# A minibinder on the sheet of a Halomonas DUF2591 protein

The surface this binder covers is a stretch of β-sheet with an exposed edge, flanked by loops and short helices. It mixes aromatic and small hydrophobic side chains with scattered charges, and it belongs to a DUF2591 domain-containing protein from Halomonas.

The target sequence, which may be one domain of that protein: MRVRELEGAALDWAVAQVTGIELDIIGMPNGAQHIGLKGRTSDGWPDVYSPSTDWSQGGPLIEQHLIELHTHTGQQYGEHERWYAVCPVSATGARCSLGPTPLVAAMRALVFAKLGAEIDLPEGLK

The starting design, a 67-residue minibinder: RLERLTVETIIPNNPQLIADMARRNARYIRRPMPGAERLRVTATVERLPDDEVLLRVTGRALSPGEN

In silico complex, binder last:
């Protein structure tokens, strides 16, 4: 799977590979797939891991990894290229990704920086 | 002292987008290299499958006396 195309639960799972958080893959009643923190529940339901859509989860990662965010304001950009993010890899390198929201761009940049351009997804997330 | 920084981006093969990202990545490079008043910034494009490119923008600090 190309990292620049990751979204939703697939992107959130990829972020967890970077951060080392243990997860379970969860099917939701509405047909959407989410990933839950392993062994964590609230009101009998698994706590959802969604750094690419939840600022309270993604914001700390942006701060921790010194991710820079910018918008594209030119007419030549579509909605899915509205934002870009740059994540440091090392003292001499950084990687940049685009996305439709700041969190998606930031999390793609983080995954690209730490895991590369392509990753293998679990069967449940394909 | 930091002598070199490379920013990589994977984007569609769109000349306007490539140029814009090269400019933005060059600006990013200048921030961590504040003592390098003399920089050489280069951009390279590597073709990828599905009409995408890998854009690499590299800034290198020039040595004293280097042109």
């Amino acid at each position: 799977m190309r990292v620049r195309e990751l979204e939703g639960a697939a992107l959130d799972w990829a972020v967890a590979q970077v951060t080392g958080i243990e997860l379970d893959i969860i099917g939701m009643p509405n047909g959407a797939q989410h990933i839950g923190l392993k062994g964590r529940t609230s009101d009998g339901w698994p706590d959802v891991y969604s750094p690419s859509t939840d600022w309270s989860q993604g914001g700390p990662l942006i701060e921790q990894h010194l991710i820079e965010l910018h918008t594209h304001t030119g007419q030549q950009y579509g909605e899915h290229e509205r934002w870009y993010a740059v994540c440091p890899v090392s003292a001499t390198g950084a990687r940049c990704s685009l996305g439709p929201t700041p969190l998606v761009a930031a999390m793609r940049a983080l995954v690209f920086a730490k895991l590369g351009a392509e990753i293998d997804l679990p069967e449940g997330l394909k | 002292r930091l002598e070199r920084l490379t920013v990589e981006t994977i984007i569609p093969n769109n000349p306007q987008l490539i140029a814009d990202m090269a400019r933005r990545n060059a600006r990013y490079i200048r921030r961590p290299m504040p003592g390098a008043e003399r920089l050489r910034v280069t951009a390279t494009v590597e073709r990828l499958p599905d009409d995408e490119v890998l854009l690499r923008v590299t800034g290198r600090a020039l040595s004293p006396g280097e042109n």

The binder's first strand pairs with the target's backbone at T92, A94 and C96. Its first helix lies across the target from Y77, over Y84 and V86, to E68, while the binder's D50 and E52 sit by the target's R2 and R4.

Every structure and change in binding here is computed, and none has been measured. In each trial, a script makes one mutation in the working design, the best so far, and the variant is compared with it.

## The first helix and first strand

Grafting Y28→F onto the starting design loosens its predicted grip on the target. In the binder's first helix, tyrosine rests against the target's E68, V86 and A94. Phenylalanine stays with E68 and V86 but loses A94. Elsewhere, the binder's R24 gains a hydrogen bond to the target's H72, and its E52 settles against the target's R2, without making up the difference. The hydroxyl may help the ring fill this space, and tyrosine stays.

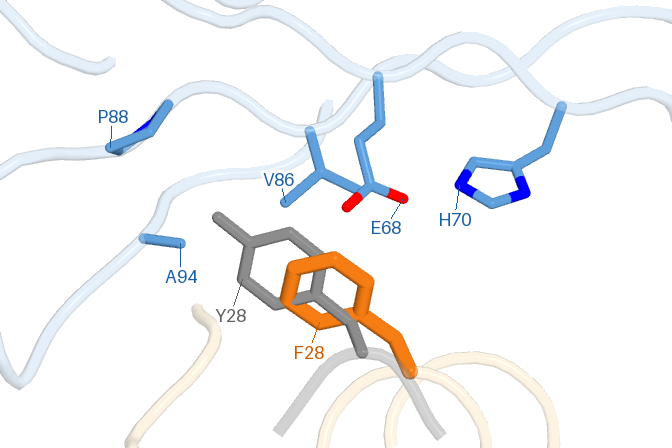
Y28→F beside the target's E68, V86 and A94, with the old side chain in gray, the new one in orange and target residues in blue. Each close-up shows one of several predicted models, with close polar atoms joined by dashes; only those that persist from model to model count as bonds in the text.

Introduce R4→Q and what you get is no real shift in predicted binding. This is the binder's own R4, in its first strand. Arginine only grazes the target's A91 and T92, and glutamine does the same, so the positive charge seems dispensable. The working design keeps arginine.

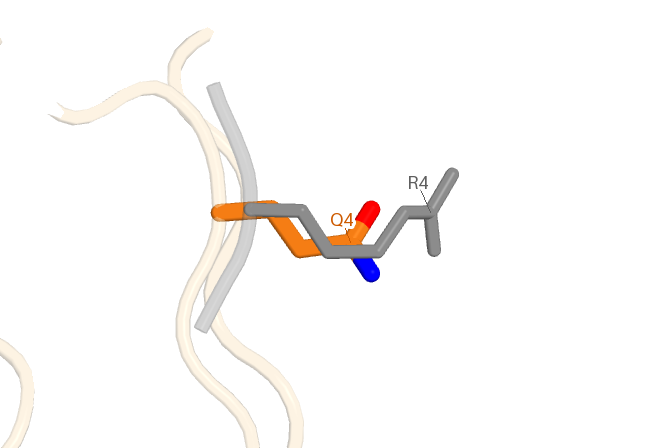
R4→Q on the binder, with no target residue close enough to be drawn.

The T9→F variant's predicted grip is far looser than before. Threonine, in the binder's first strand, sits against the target's C96, but with phenylalanine the complex can no longer be modelled reliably. A plausible reading is that the large ring has no room here and pries the paired strands apart. Threonine stays.

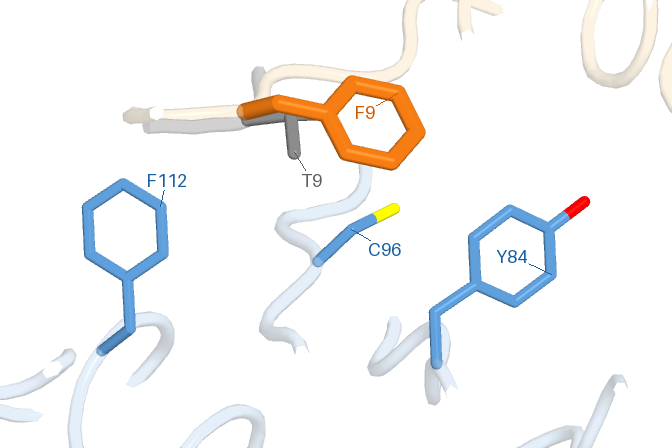
T9→F with the target's Y84, C96 and F112.

Grafting R27→S onto the working design improves its predicted grip. Neither arginine nor serine at this spot in the binder's first helix makes a lasting contact with the target, so the contacts don't explain the gain. Removing a long, charged side chain might ease crowding or repulsion within the helix, though that is a guess. S27 is carried forward.

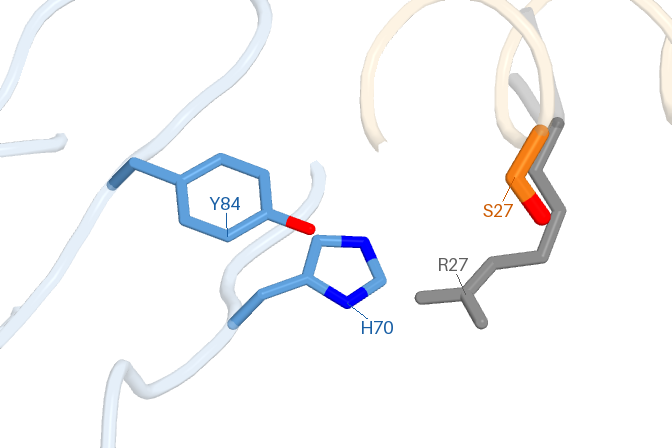
R27→S with the target's H70 and Y84.

Introduce R4→E and predicted binding declines. The binder's arginine brushes the target's A91 and T92, while glutamate brushes only T92, a change too faint to explain much. Since neutral glutamine is tolerated, the trouble may lie in adding a negative charge. The working design keeps R4.

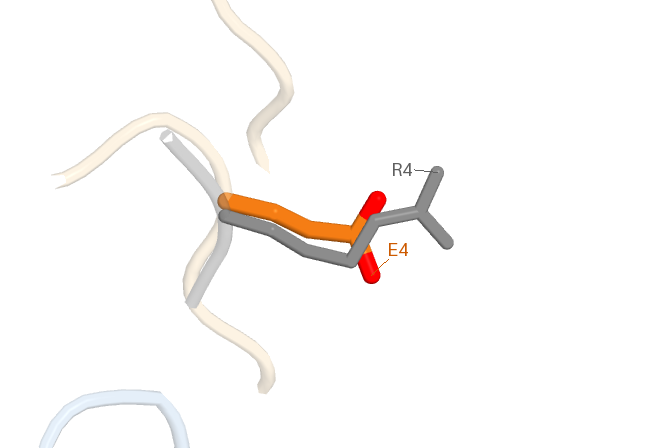
R4→E on the binder, with no target residue near enough to appear.

## The helix over E68 and Y84

The P32→K variant's predicted grip is tighter than before. Proline, at the far end of the binder's first helix, has no steady contact with the target. Lysine forms a salt bridge with the target's E68, which already pairs with the binder's R31. The added attraction is a likely cause, and the helix may also benefit from losing a proline, which cannot donate a backbone hydrogen bond. K32 joins S27 in the working design.

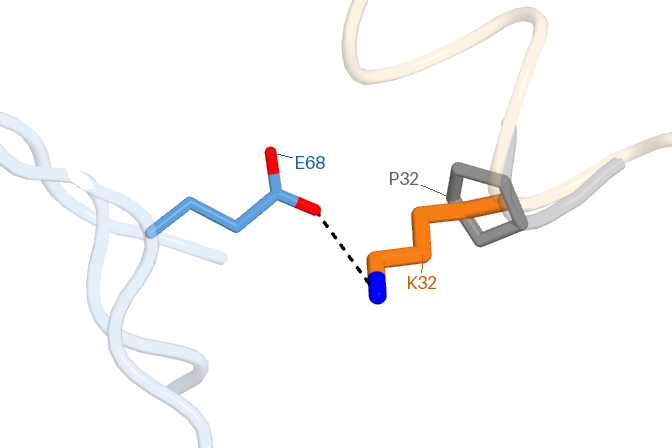
P32→K with the target's E68.

Grafting R24→N onto the working design tightens its modelled hold on the target. From the middle of the binder's first helix, arginine lies against the target's Y84 and donates a hydrogen bond to the backbone of T71. Asparagine keeps the Y84 contact and gives up the hydrogen bond, while the binder's E52 comes to rest against the target's R2. These contacts offer no clear explanation, but the hydrogen bond may not repay the cost of pinning down a long, flexible, charged side chain. N24 is carried forward with S27 and K32.

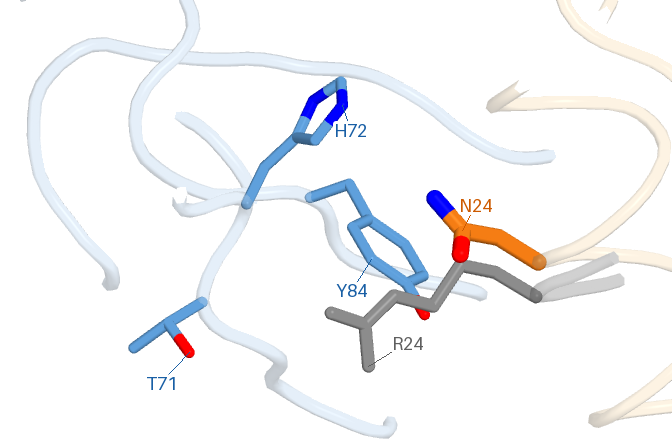
R24→N with the target's T71, H72 and Y84.

## Around the target's R4

Introduce P12→Q and predicted binding stays about where it was. Proline, at the end of the binder's first strand, nestles against the target's R4. Glutamine only skims that arginine, but the binder's I10 gains a backbone hydrogen bond to it. The loss and gain may cancel, and proline stays.

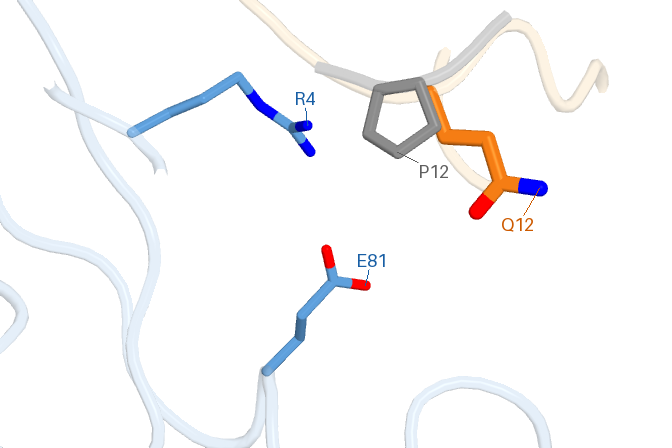
P12→Q with the target's R4 and E81.

The E52→Q variant's predicted grip is much the same as before. Glutamate, in the binder's third strand, lies against the target's R2 and R4 and forms salt bridges with both, but it also sits near the like-charged E5. Glutamine still touches R4 and makes a hydrogen bond to E5. The binder's D50 loses its salt bridge to the target's R2, and I10 gains a backbone hydrogen bond to the target's R4. Lost attraction appears to be offset by relieved repulsion and new hydrogen bonds. E52 is retained.

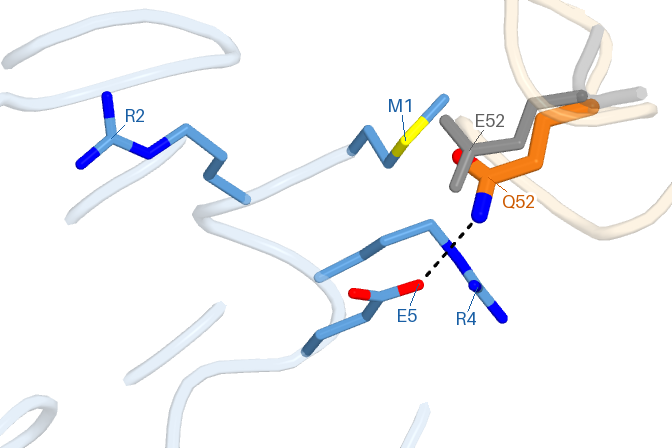
E52→Q with the target's R2, R4 and E5.

Grafting I11→L onto the working design leaves its predicted grip essentially unchanged. From the binder's first strand, either side chain meets the target's L98, as might be expected of hydrophobic residues of equal size. The binder's P12 and E52 stop leaning on the target's R4, at no evident cost. Isoleucine stays.

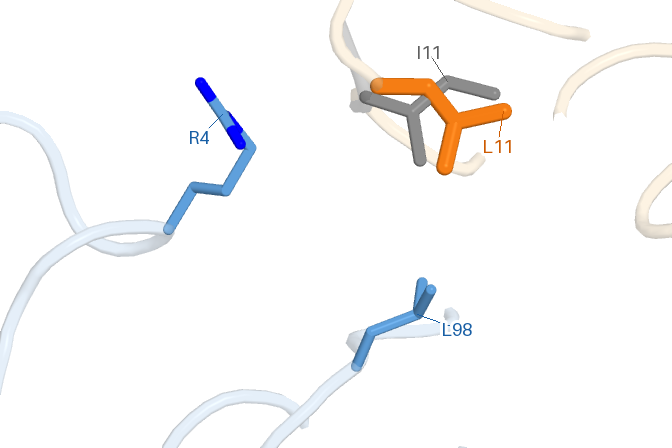
I11→L with the target's R4 and L98.

## Y77 and the paired strands

Introduce D20→S and there is no clear shift in predicted binding. Aspartate, in the binder's first helix, touches the target's Y77 and forms a hydrogen bond with it. Serine does both and adds a hydrogen bond to the target's H72. A small polar group seems sufficient, with or without charge, and the working design keeps D20.

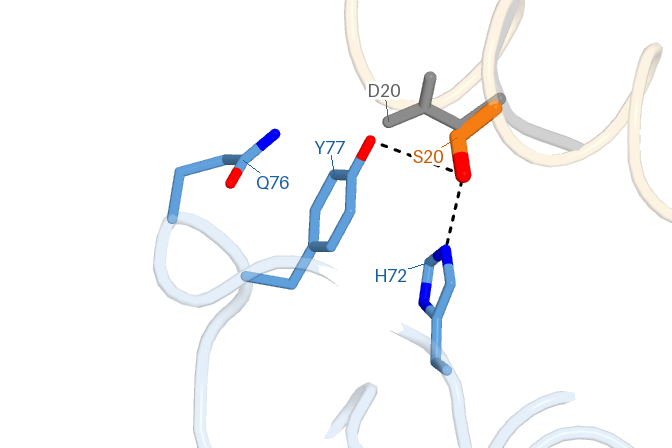
D20→S with the target's H72, Q76 and Y77.

The E8→I variant's predicted grip is neither tighter nor looser than before. Glutamate, in the binder's first strand, makes backbone hydrogen bonds with the target's A94 and C96 and a salt bridge with R95. Isoleucine preserves the backbone pairing and lies against the target's R95 and F112. Hydrophobic contact apparently stands in for the salt bridge, helped perhaps by isoleucine's liking for strands. Glutamate stays.

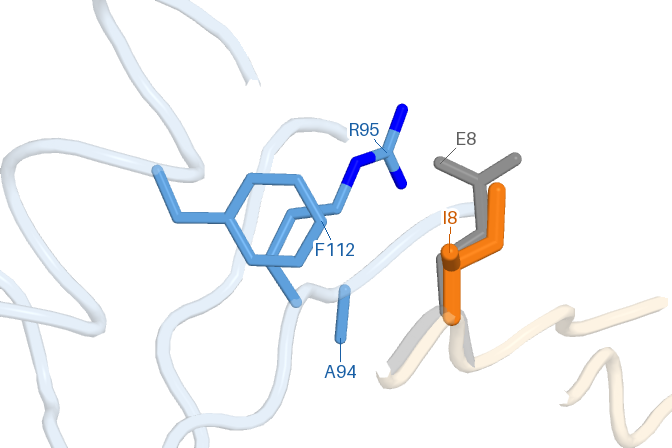
E8→I with the target's A94, R95 and F112.

Grafting E8→K onto the working design greatly loosens its predicted grip. No dependable bound arrangement emerges, so there are no new contacts to inspect. Because isoleucine is tolerated, losing the salt bridge alone is an unlikely cause. More probably, lysine's positive charge repels the target's R95 right where the strands pair. E8 is retained.

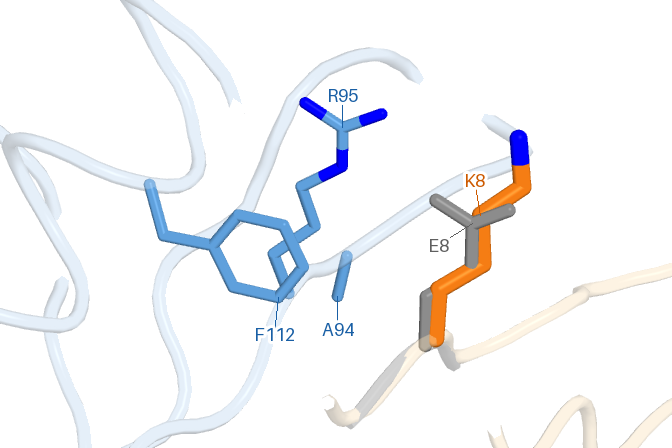
E8→K, laid onto the earlier design's pose, with the target's A94, R95 and F112.

## The flanks of the interface

Introduce E52→D and predicted binding holds about level. Like glutamate, the shorter aspartate touches the target's R2 and R4, forms salt bridges with them and remains close to E5. Elsewhere, the binder's E8 picks up contact with the target's F112. The balance of charges is preserved and exact reach seems unimportant, so E52 stays.

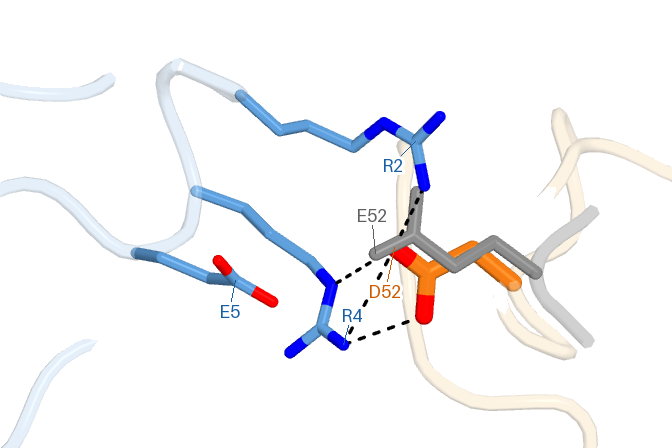
E52→D with the target's R2, R4 and E5.

The D50→Q variant's modelled grip is about the same as before. From a binder loop, aspartate rests against the target's R2 and forms a salt bridge with it, which glutamine replaces with a hydrogen bond. Salt bridges near an interface's rim often add little because water competes for both partners, and that may apply here. D50 is kept.

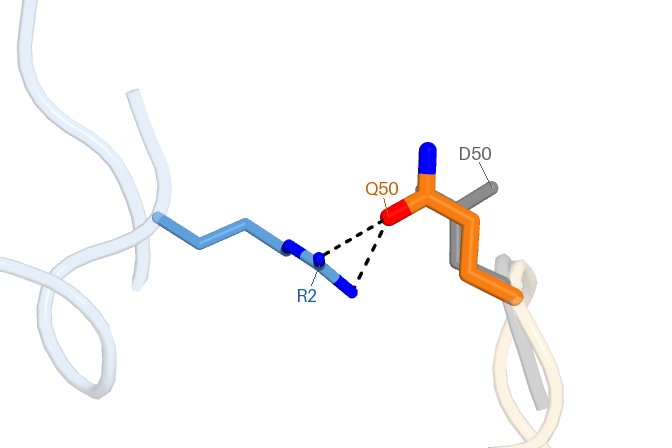
D50→Q with the target's R2.

Grafting L17→V onto the working design makes little difference to its predicted grip. Leucine, early in the binder's first helix, sits against the target's Y77. Valine touches both Y77 and Q76, while the binder's E52 loses its close fit against the target's R2. The smaller hydrophobic side chain seems to cover this patch adequately. Leucine stays.

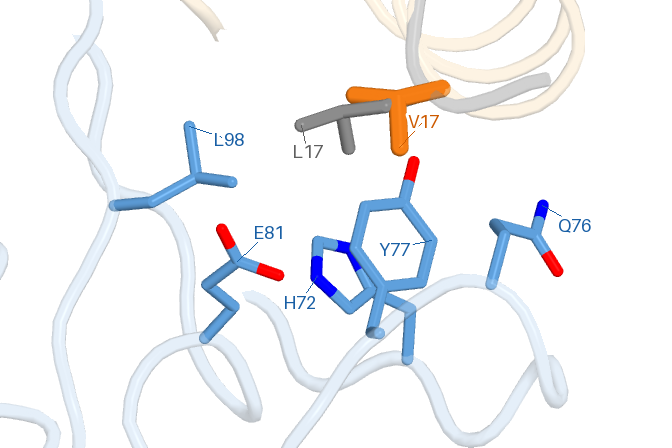
L17→V with the target's H72, Q76, Y77, E81 and L98.

## The whole interface

The best design overall carries R24→N, R27→S and P32→K, all in the first helix. It is predicted to bind far better than the start, and its interface is modelled with confidence.

Its sequence: RLERLTVETIIPNNPQLIADMARNNASYIRRKMPGAERLRVTATVERLPDDEVLLRVTGRALSPGEN

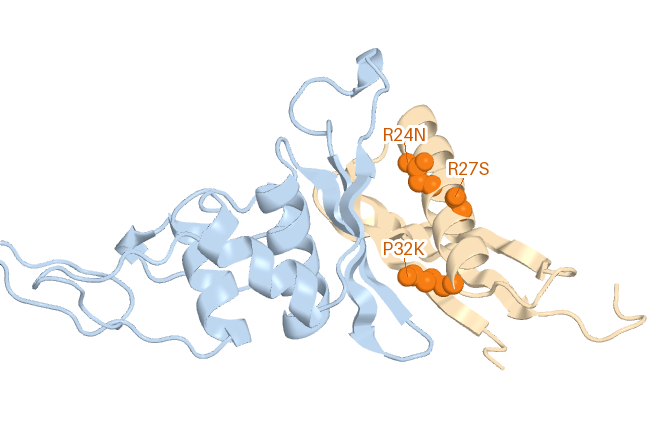
The final complex, with the target in pale blue, the binder in pale orange and the side chains that differ from the start as orange spheres.

The predictions favor a binder strand that pairs, through positions 6 and 8, with the backbone of the target's T92, A94 and C96. Binder position 8 can be acidic or hydrophobic beside the target's R95, position 9 suits a compact threonine, and position 11 takes isoleucine or leucine against the target's L98.

Along the binder's helix, they favor tyrosine at 28 over the target's V86 and A94, lysine at 32 alongside R31 facing the target's E68, and short polar residues over arginine at 24 and 27. Near the target's Y77, an aliphatic side chain at 17 and a small polar one at 20 suffice. Binder positions 50 and 52 each accept an acid or glutamine.

The changes they disfavor most are a bulky ring at binder position 9 and a positive charge at 8, followed by glutamate at 4 and the loss of the tyrosine hydroxyl at 28.